The binder covers a patch made of helix surface and neighbouring loops, where small nonpolar residues and a proline sit among acidic side chains, with aromatic residues nearby. The target is a 4-oxalocrotonate tautomerase-like domain-containing protein from Bacteria, and the binder is an antibody Fv. Structures and outcomes here are all computed; no experiment stands behind any of them.

Target sequence: MPHIAVKMFPGRTEEQKQEFAAKVVEAAKTILGSSDASLSVSISEVEPAEWDARVYDPEIAANESMLYKRPGYGALAQS

Starting binder, the first parent: VH: QVQLVQSGAEVKKPGASVKVSCKASGYNFTSHEMNWVRQAPGQGLEWMGLIYLKYDVINYAQKLQGRVTMTTDTSTSTAYMELRSLRSDDTAVYYCARGEGFQGFDYWGQGTLVTVSS VL: DIQMTQSPSSLSASVGDRVTITCKASQNVDEGLGWYQQKPGKAPKRLIYSINYLDSGVPSRFSGSGSGTEFTLTISNLQPEDFATYYCQQALIRPFTFGQGTKLEIK

Predicted starting complex, target first:
């Protein structure tokens, strides 16, 4: 029962978001073996000024041990 | 109101050291990066390094590695930048600047002129 | 290191003009691109962050655009207080780097 929650800056078109969600669903069906019915994708937009407080700090930096791909920016960037 | 207030101008001889202070107010001092940027007379802006206490990050520009130390005193909300083995080409205005992640630097100190001359 | 190259290095304009300043990054900087204004004897002031977001108190005659490696600052209806030096900066990847600056002078 995967739920894939995507957070991004504003500015992408609805068409880009729809295409991205469709590709993510395809990957989940192929790689994770999930049925179409068990999948959901949400996309929320976060203003740049709120990114650190709402996303970077609580979901990326605080969950460093759970990251499967690390950011190249911010506090977790390799020196 | 966020405010960064720097120490006064300094005149140094080659080979000396200088330590510039930056007193922060109006925000949680440990929650943001503190960057240091310098500007030689008539020149552009050069990033020197940062300190970010929340994540225990200190990072210096490679050309200054070995000559610069950035520290803080959290009890006074003050950041410090020390530059050693001064040369005449270290003459510049030195700024502290609060970092806002990849959004750049939202608040700047007033600048500290450091003049290195014999 | 990401090199930031501004053009032009200087320009002259009149009050009321529309001017553009361009900034090129040596590699993709995503949304980590900002613009700063500096007047003589003063600290830089952030005008724009994340390509096109105006900082608090910045007039709407300032705008930013671009993506990836090429970016533009536009000043419409130029005012006397807009004559200054402008810098772009990438703040994505350390070391953070600035363009060499563009001096905007009154004609």
């Amino acid at each position: 029962m995967p739920h894939i929650a995507v957070k991004m800056f504003p500015g992408r078109t609805e068409e880009q978001k729809q295409e991205f969600a469709a590709k993510v669903v395809e990957a989940a069906k192929t790689i994770l073996g999930s049925s179409d019915a068990s999948l959901s994708v949400s996309i929320s937009e976060v203003e740049p000024a709120e990114w650190d407080a709402r996303v970077y700090d609580p979901e990326i930096a605080a969950n460093e041990s759970m990251l499967y791909k690390r950011p190249g920016y911010g506090a977790l960037a390799q020196s | 109101q966020v405010q960064l207030v720097q120490s006064g101008a300094e005149v140094k001889k080659p080979g000396a050291s200088v330590k510039v202070s930056c007193k922060a107010s109006g925000y949680n001092f440990t929650s943001h990066e503190m960057n240091w940027v310098r500007q030689a007379p008539g020149q552009g802006l050069e990033w020197m390094g940062l300190i970010y206490l929340k994540y225990d990050v200190i990072n210096y520009a490679q050309k200054l590695q070995g000559r610069v130390t950035m520290t803080t005193d959290t009890s006074t909300s003050t950041a410090y930048m020390e530059l050693r083995s001064l040369r005449s080409d270290d003459t510049a205005v030195y700024y502290c600047a609060r970092g806002e992640g990849f959004q750049g630097f939202d608040y700047w100190g007033q600048g500290t002129l450091v003049t290195v001359s014999s | 290191d990401i090199q930031m190259t501004q053009s032009p290095s200087s320009l002259s304009a009149s009050v009321g003009d529309r001017v553009t300043i361009t900034c090129k990054a040596s590699q993709n900087v995503d949304e980590g691109l900002g613009w700063y204004q500096q007047k003589p004897g003063k600290a830089p002031k952030r005008l724009i962050y994340s390509i096109n977001y105006l900082d608090s108190g910045v007039p709407s005659r300032f705008s930013g655009s671009g993506s990836g490696t090429e970016f533009t600052l536009t000043i419409s209806n130029l005012q006397p207080e807009d004559f200054a030096t402008y810098y772009c900066q990438q703040a994505l990847i350390r070391p953070f780097t600035f363009g060499q600056g563009t001096k905007l002078e009154i004609k």

Residues are numbered sequentially along each chain as shown. In the starting model, heavy-chain Y52, K54 and Y55 reach target A75, D57 and A61, while heavy-chain F102 and Q103 meet F9, W51, Y73 and P48. The light chain adds E31 against F9 and R12, S50 and Y53 around E47 and P48, L92 on Y73, and R94 on the backbone of A77. Each candidate below is compared with the current parent.

Would ordering heavy-chain Y52R give me a better binder than I have now? Y52, in CDR-H2, rests against target A75. No, a worse binder is predicted, and the parent stays. The model cannot place R52 reliably; perhaps a charged side chain is a poor match for a small nonpolar alanine.

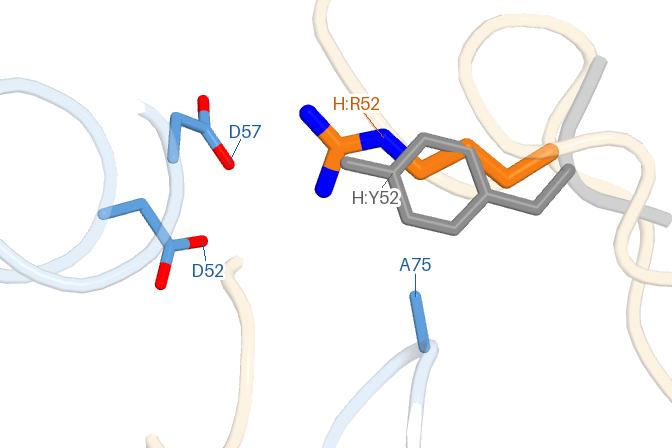
Close-up of heavy-chain Y52R, with the old side chain gray, the new one orange, and target D52, D57 and A75 blue. Only one of the repeated predictions is pictured each time, with dashes for its possible hydrogen bonds; the text goes by what most predictions agree on, which may be fewer bonds.

Real talk, is heavy-chain F29L bad news for binding? F29, in CDR-H1, has no steady contact with the target. No, it's neutral news: predicted binding is about the same, and the parent stays. L29 has no steady contact either. Light-chain R94 loses its hydrogen bond to the backbone of A77 in this model, yet the ranking hardly moves.

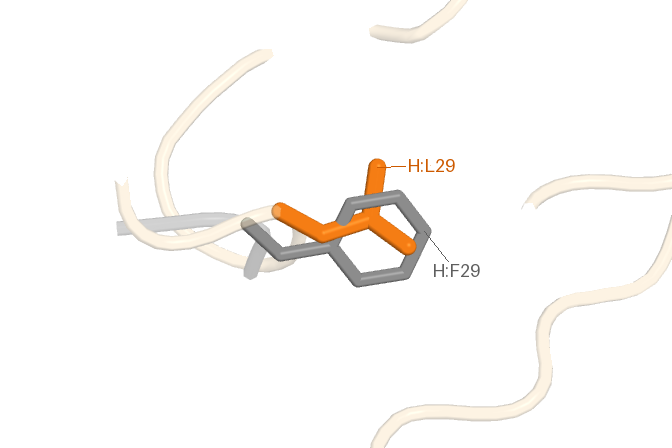
Close-up of heavy-chain F29L, with no target residue close enough to be drawn.

Is binding to the target enhanced by the heavy-chain Y55T variant? Y55, in CDR-H2, hydrogen-bonds to target D57 and lies against A61 and A75. No, it is predicted to be greatly diminished, so the parent is kept. T55 has no dependable position in the model. Threonine keeps a hydroxyl but lacks the aromatic ring, which probably costs contact with the two alanines.

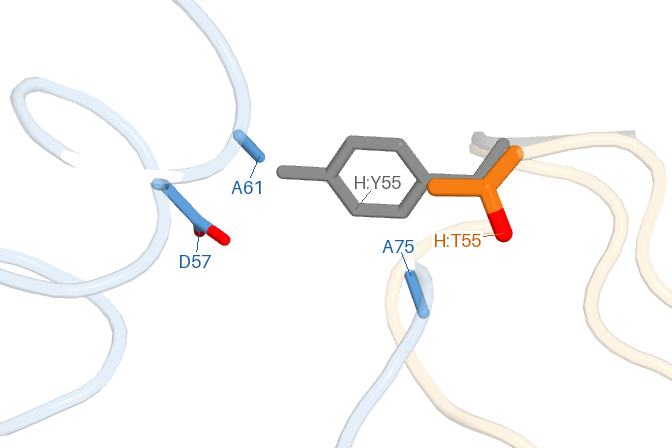
Close-up of heavy-chain Y55T, with target D57, A61 and A75.

Tell me what light-chain Y53F does to affinity for the target. Y53, in CDR-L2, hydrogen-bonds to target E47 and touches P48. The prediction is that it lowers it, and the parent remains. F53 is not confidently placed. Phenylalanine keeps the ring but has no hydroxyl, so losing the bond to E47 is a likely reason.

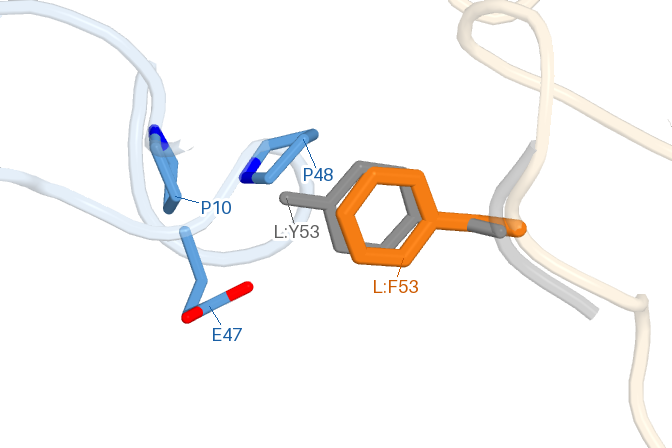
Close-up of light-chain Y53F, with target P10, E47 and P48.

Is the heavy-chain F102I variant predicted to be the better binder here? F102, in CDR-H3, contacts target F9, W51 and Y73. Yes, predicted better, and this candidate becomes the parent. I102 still meets F9 and Y73 but no longer W51. The contacts alone do not explain the gain.

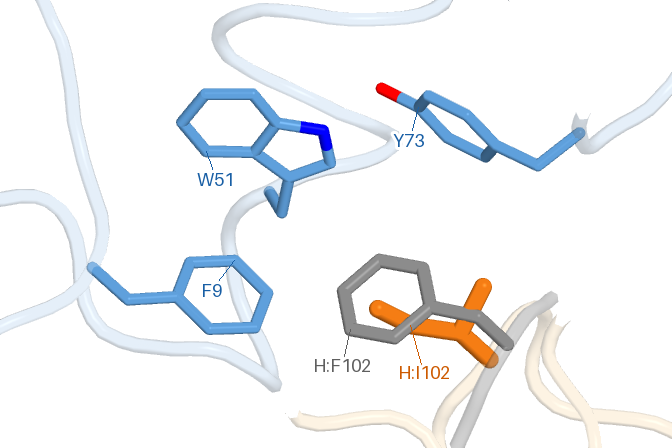
Close-up of heavy-chain F102I, with target F9, W51 and Y73.

Say we engineered light-chain L92I into the binder. Gain, loss, or no real change in binding? L92, in CDR-L3, rests on target Y73. No real change is predicted, and the parent stands. I92 touches the same tyrosine, as might be expected when one nonpolar side chain replaces another of equal size.

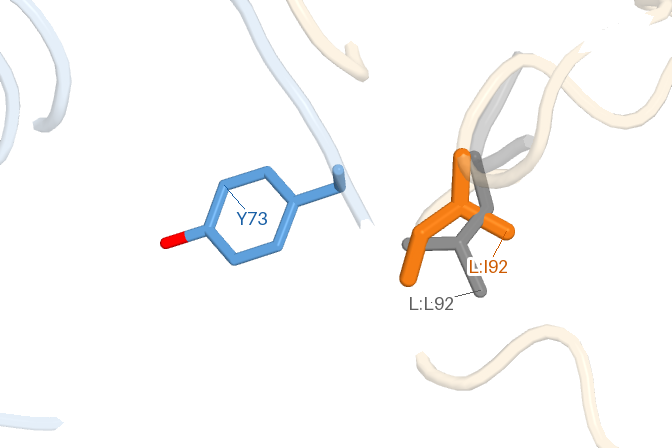
Close-up of light-chain L92I, with target Y73.

Would ordering heavy-chain K54D+Y55T give me a better binder than I have now? Both residues are in CDR-H2: K54 forms a salt bridge with target D57, and Y55 hydrogen-bonds to D57 while touching A61 and A75. No, a far worse binder is predicted, and the parent stays. Neither new residue is placed with confidence. Aspartate would put a negative charge where a positive one paired with D57, but Y55T alone was already far worse, so the share due to K54D is unknown.

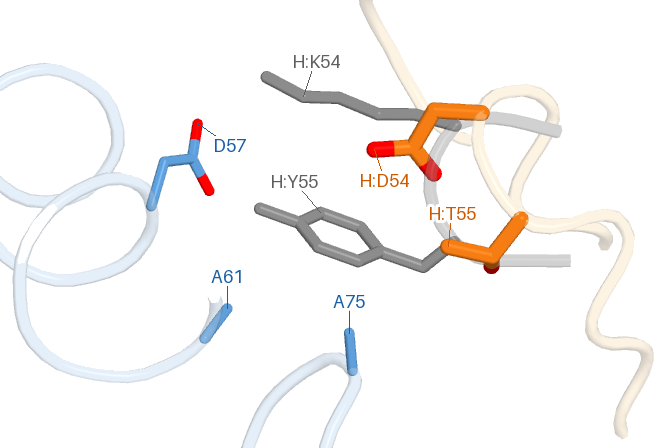
Close-up of heavy-chain K54D+Y55T, laid onto the earlier design's pose, with target D57, A61 and A75.

Real talk, is heavy-chain Q103I bad news for binding? Q103, in CDR-H3, touches target P48 and hydrogen-bonds to its backbone. No, good news: binding is predicted to rise, and this candidate is the new parent. I103 gives up the hydrogen bond but meets both P48 and A49, while heavy-chain V57 gains contact with A75. A nonpolar side chain probably suits this nonpolar spot better.

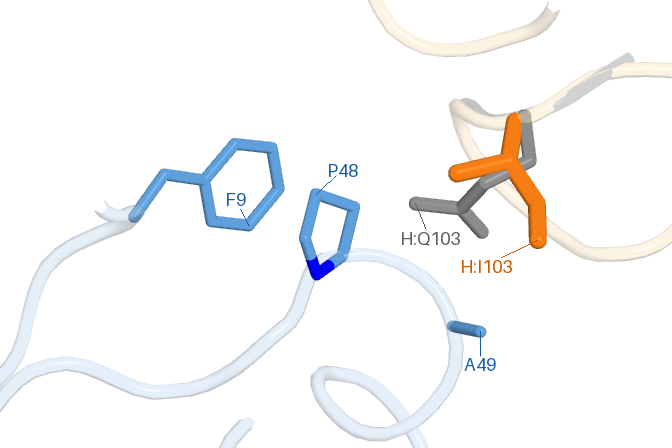
Close-up of heavy-chain Q103I, with target F9, P48 and A49.

Is binding to the target enhanced by the heavy-chain Y55R + light-chain Y49F variant? Y55 hydrogen-bonds to target D57 and touches A61 and A75; Y49, a framework residue, rests on A49. No, it is predicted to be diminished, and the parent is retained. R55 gains a salt bridge with D57, bonds to its backbone too, and still reaches both alanines. F49 makes only slight contact, with P48. The weaker light-chain contact may matter, but the two replacements are not separated.

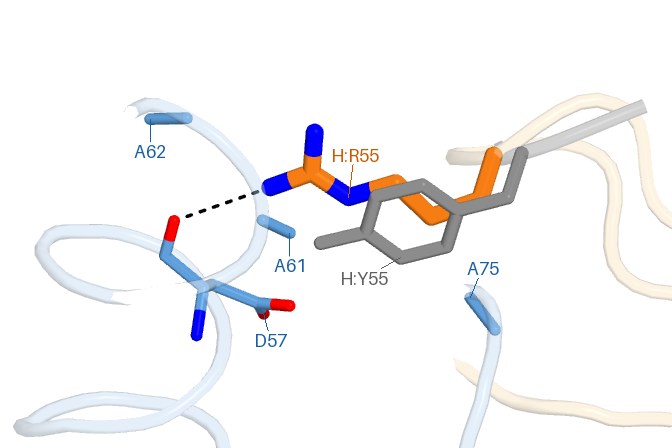
Close-up of heavy-chain Y55R, with target D57, A61, A62 and A75.

Tell me what heavy-chain Y55K+I102V does to affinity for the target. Y55 has the D57, A61 and A75 contacts already described, and I102 touches target F9 and Y73. It is predicted to lower it, and the parent holds. K55 forms a salt bridge with D57 but loses A61, and neighbouring K54 loses its own salt bridge with D57. V102 keeps both its contacts. One positive charge seems merely to replace another at D57, though the pair leaves the cause open.

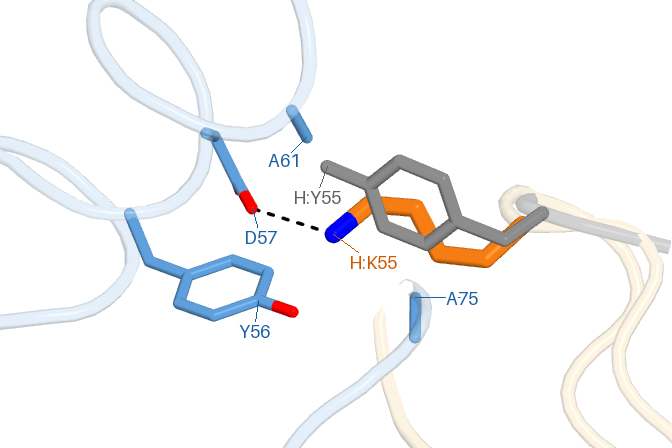
Close-up of heavy-chain Y55K, with target Y56, D57, A61 and A75.

Is the heavy-chain Y55H + light-chain S50N variant predicted to be the better binder here? Y55 bonds to target D57 and covers A61 and A75; S50, in CDR-L2, touches P48. No, predicted worse, so the parent is unchanged. H55 keeps the D57 hydrogen bond and A75 but not A61, while N50 still meets P48. Histidine's smaller side chain may cover less surface, though S50N could also contribute.

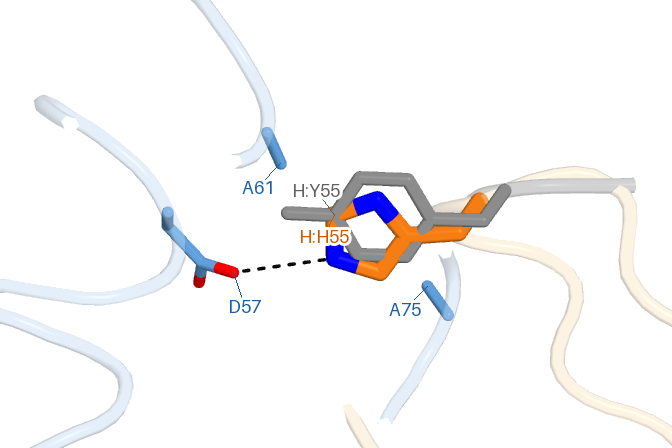
Close-up of heavy-chain Y55H, with target D57, A61 and A75.

Say we engineered heavy-chain Y55F+E100G into the binder. Gain, loss, or no real change in binding? Y55 bonds to target D57 and touches A61 and A75; E100, in CDR-H3, only grazes D52. A loss is predicted, and the parent stays. F55 still lies against D57, A61 and A75 but has no hydroxyl to hydrogen-bond with, a plausible cost. G100 grazes D52 as before, and its own effect is not isolated.

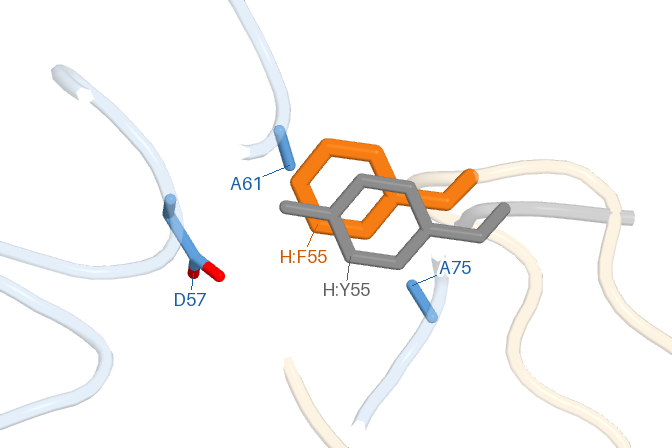
Close-up of heavy-chain Y55F, with target D57, A61 and A75.

Would ordering light-chain S50E give me a better binder than I have now? S50 rests against target P48. No, a far worse binder is predicted, and the parent stays. The model finds no trustworthy position for E50. A larger, negatively charged side chain is probably unwelcome beside a nonpolar proline.

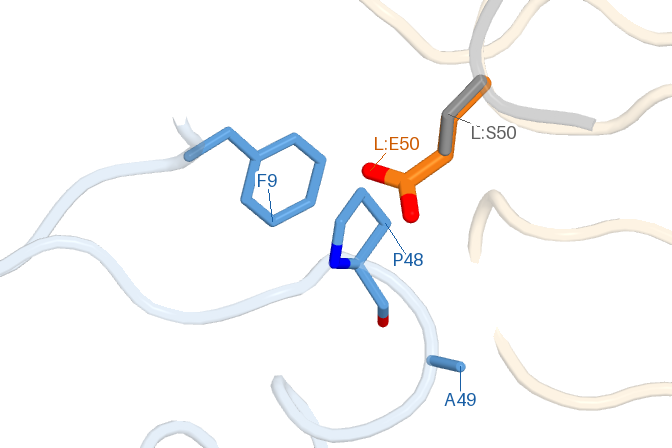
Close-up of light-chain S50E, laid onto the earlier design's pose, with target F9, P48 and A49.

Real talk, is heavy-chain K54R bad news for binding? K54 forms a salt bridge with target D57. No, it's neutral news: predicted binding is about the same, and the parent is kept. R54 makes the same salt bridge, which fits one positive charge standing in for another.

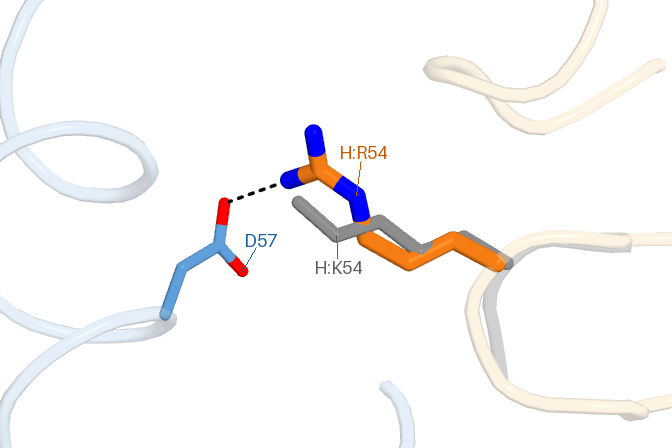
Close-up of heavy-chain K54R, with target D57.

Is binding to the target enhanced by the heavy-chain G101M + light-chain R94A variant? G101, in CDR-H3, only brushes target D52; R94, in CDR-L3, hydrogen-bonds to the backbone of G74. No, it is predicted to be essentially unaltered, and the parent remains. M101 reaches D52, Y56 and Y73, and heavy-chain V57 now touches Q78. Against that, A94 has just a faint contact with Q78, and heavy-chain E100 brings its negative charge close to D52. Gains and losses may cancel.

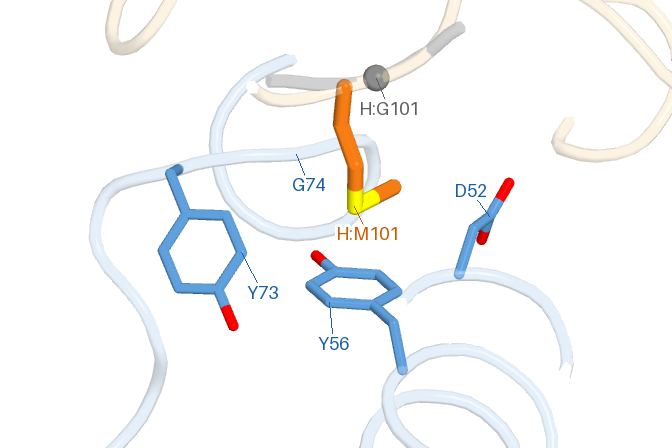
Close-up of heavy-chain G101M, with target D52, Y56, Y73 and G74.

Tell me what heavy-chain Y55W does to affinity for the target. Y55 hydrogen-bonds to target D57 and touches A61 and A75. It is predicted to leave it about unchanged, so the parent stands. W55 keeps all of that and adds contact with A62. Both side chains are aromatic and can hydrogen-bond, which may be why they rank alike.

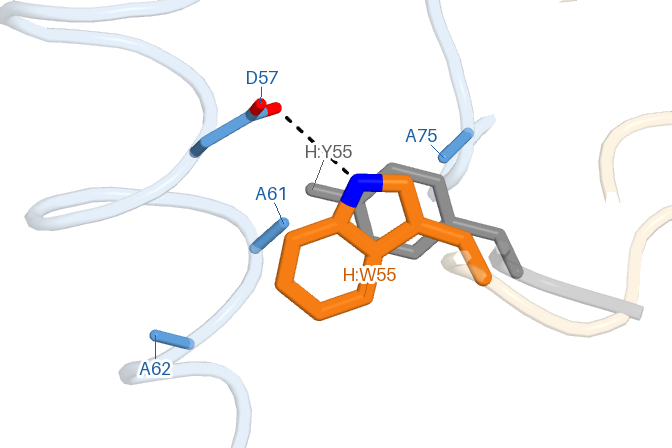
Close-up of heavy-chain Y55W, with target D57, A61, A62 and A75.

Is the heavy-chain E100A+G101T variant predicted to be the better binder here? Both residues lie in CDR-H3 and have only marginal contact with target D52. Yes, predicted better, and this candidate becomes the parent. T101 hydrogen-bonds to D52 through both its backbone and its side chain and touches Y56 and Y73; A100 still grazes D52, and I103 loses A49. The new polar contacts probably help, as may removing a negative charge near D52, but the two are not tested apart.

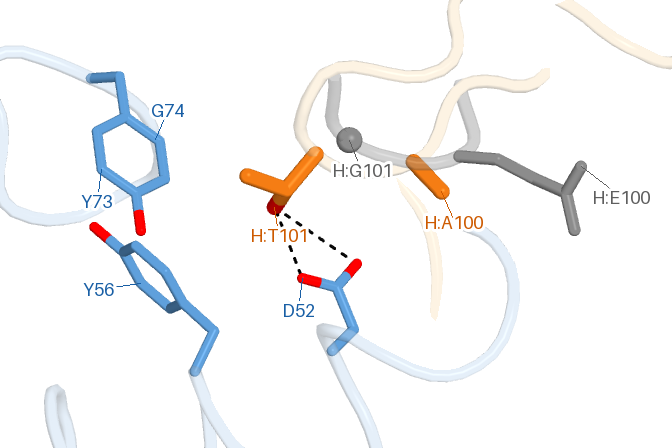
Close-up of heavy-chain E100A+G101T, with target D52, Y56, Y73 and G74.

Say we engineered heavy-chain V57L into the binder. Gain, loss, or no real change in binding? V57, in CDR-H2, touches target A75. No real change is predicted, and the parent stays. L57 makes a fainter contact with A75, but swapping one nonpolar side chain for another seems to matter little here.

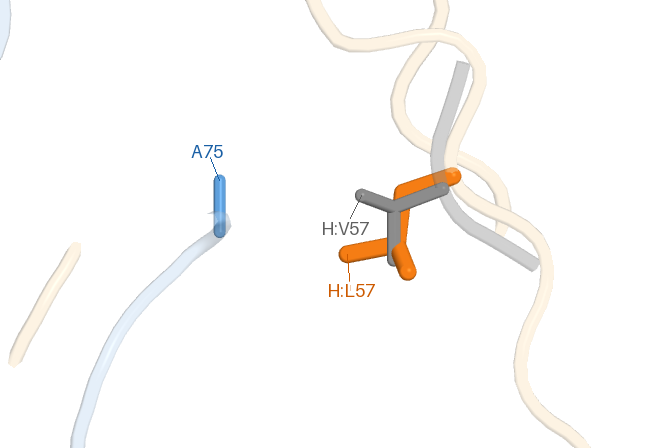
Close-up of heavy-chain V57L, with target A75.

The best design overall is therefore the starting binder with heavy-chain F102I, Q103I, E100A and G101T. It is predicted to be far better than the start, with moderate confidence in its modelled interface.

Final binder: VH: QVQLVQSGAEVKKPGASVKVSCKASGYNFTSHEMNWVRQAPGQGLEWMGLIYLKYDVINYAQKLQGRVTMTTDTSTSTAYMELRSLRSDDTAVYYCARGATIIGFDYWGQGTLVTVSS VL: DIQMTQSPSSLSASVGDRVTITCKASQNVDEGLGWYQQKPGKAPKRLIYSINYLDSGVPSRFSGSGSGTEFTLTISNLQPEDFATYYCQQALIRPFTFGQGTKLEIK

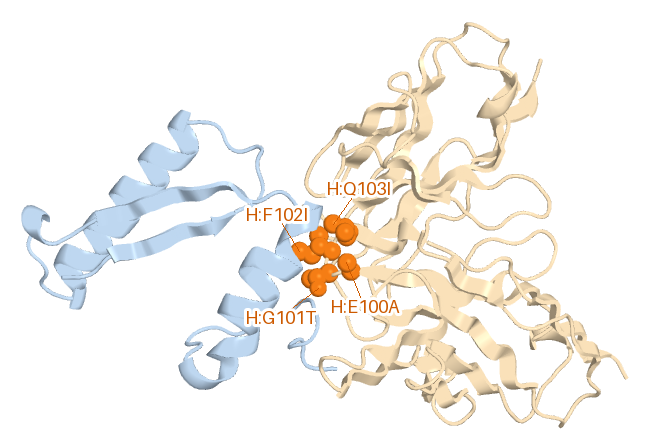
The whole final complex, with the target pale blue, the binder pale orange, and the side chains that differ from the start as orange spheres.

What does this target want from a binder? At heavy-chain 55, the predictions favor a large aromatic side chain that can also hydrogen-bond, to serve D57 and the nearby alanines: tyrosine and tryptophan rank alike, and threonine falls far behind. Arginine, lysine, histidine and phenylalanine also rank lower, but each was paired with another replacement. Heavy-chain 54 favors a positive charge for D57, lysine or arginine, and heavy-chain 52 favors tyrosine over arginine beside A75.

In CDR-H3, isoleucine is favored at 102, near F9 and Y73, and at 103, against P48. Alanine at 100 with threonine at 101 is favored as a pair facing D52, with the credit unshared. On the light chain, the predictions favor tyrosine at 53, with its hydroxyl for E47, and small, uncharged serine at 50; leucine and isoleucine serve equally at 92 on Y73. Light-chain E31, which pairs with R12, is never varied, so its importance is untested. The clearest thing to avoid is glutamate at light-chain 50, beside P48; a negative charge at heavy-chain 54, facing D57, also looks unwise, though it was tried only alongside the damaging Y55T.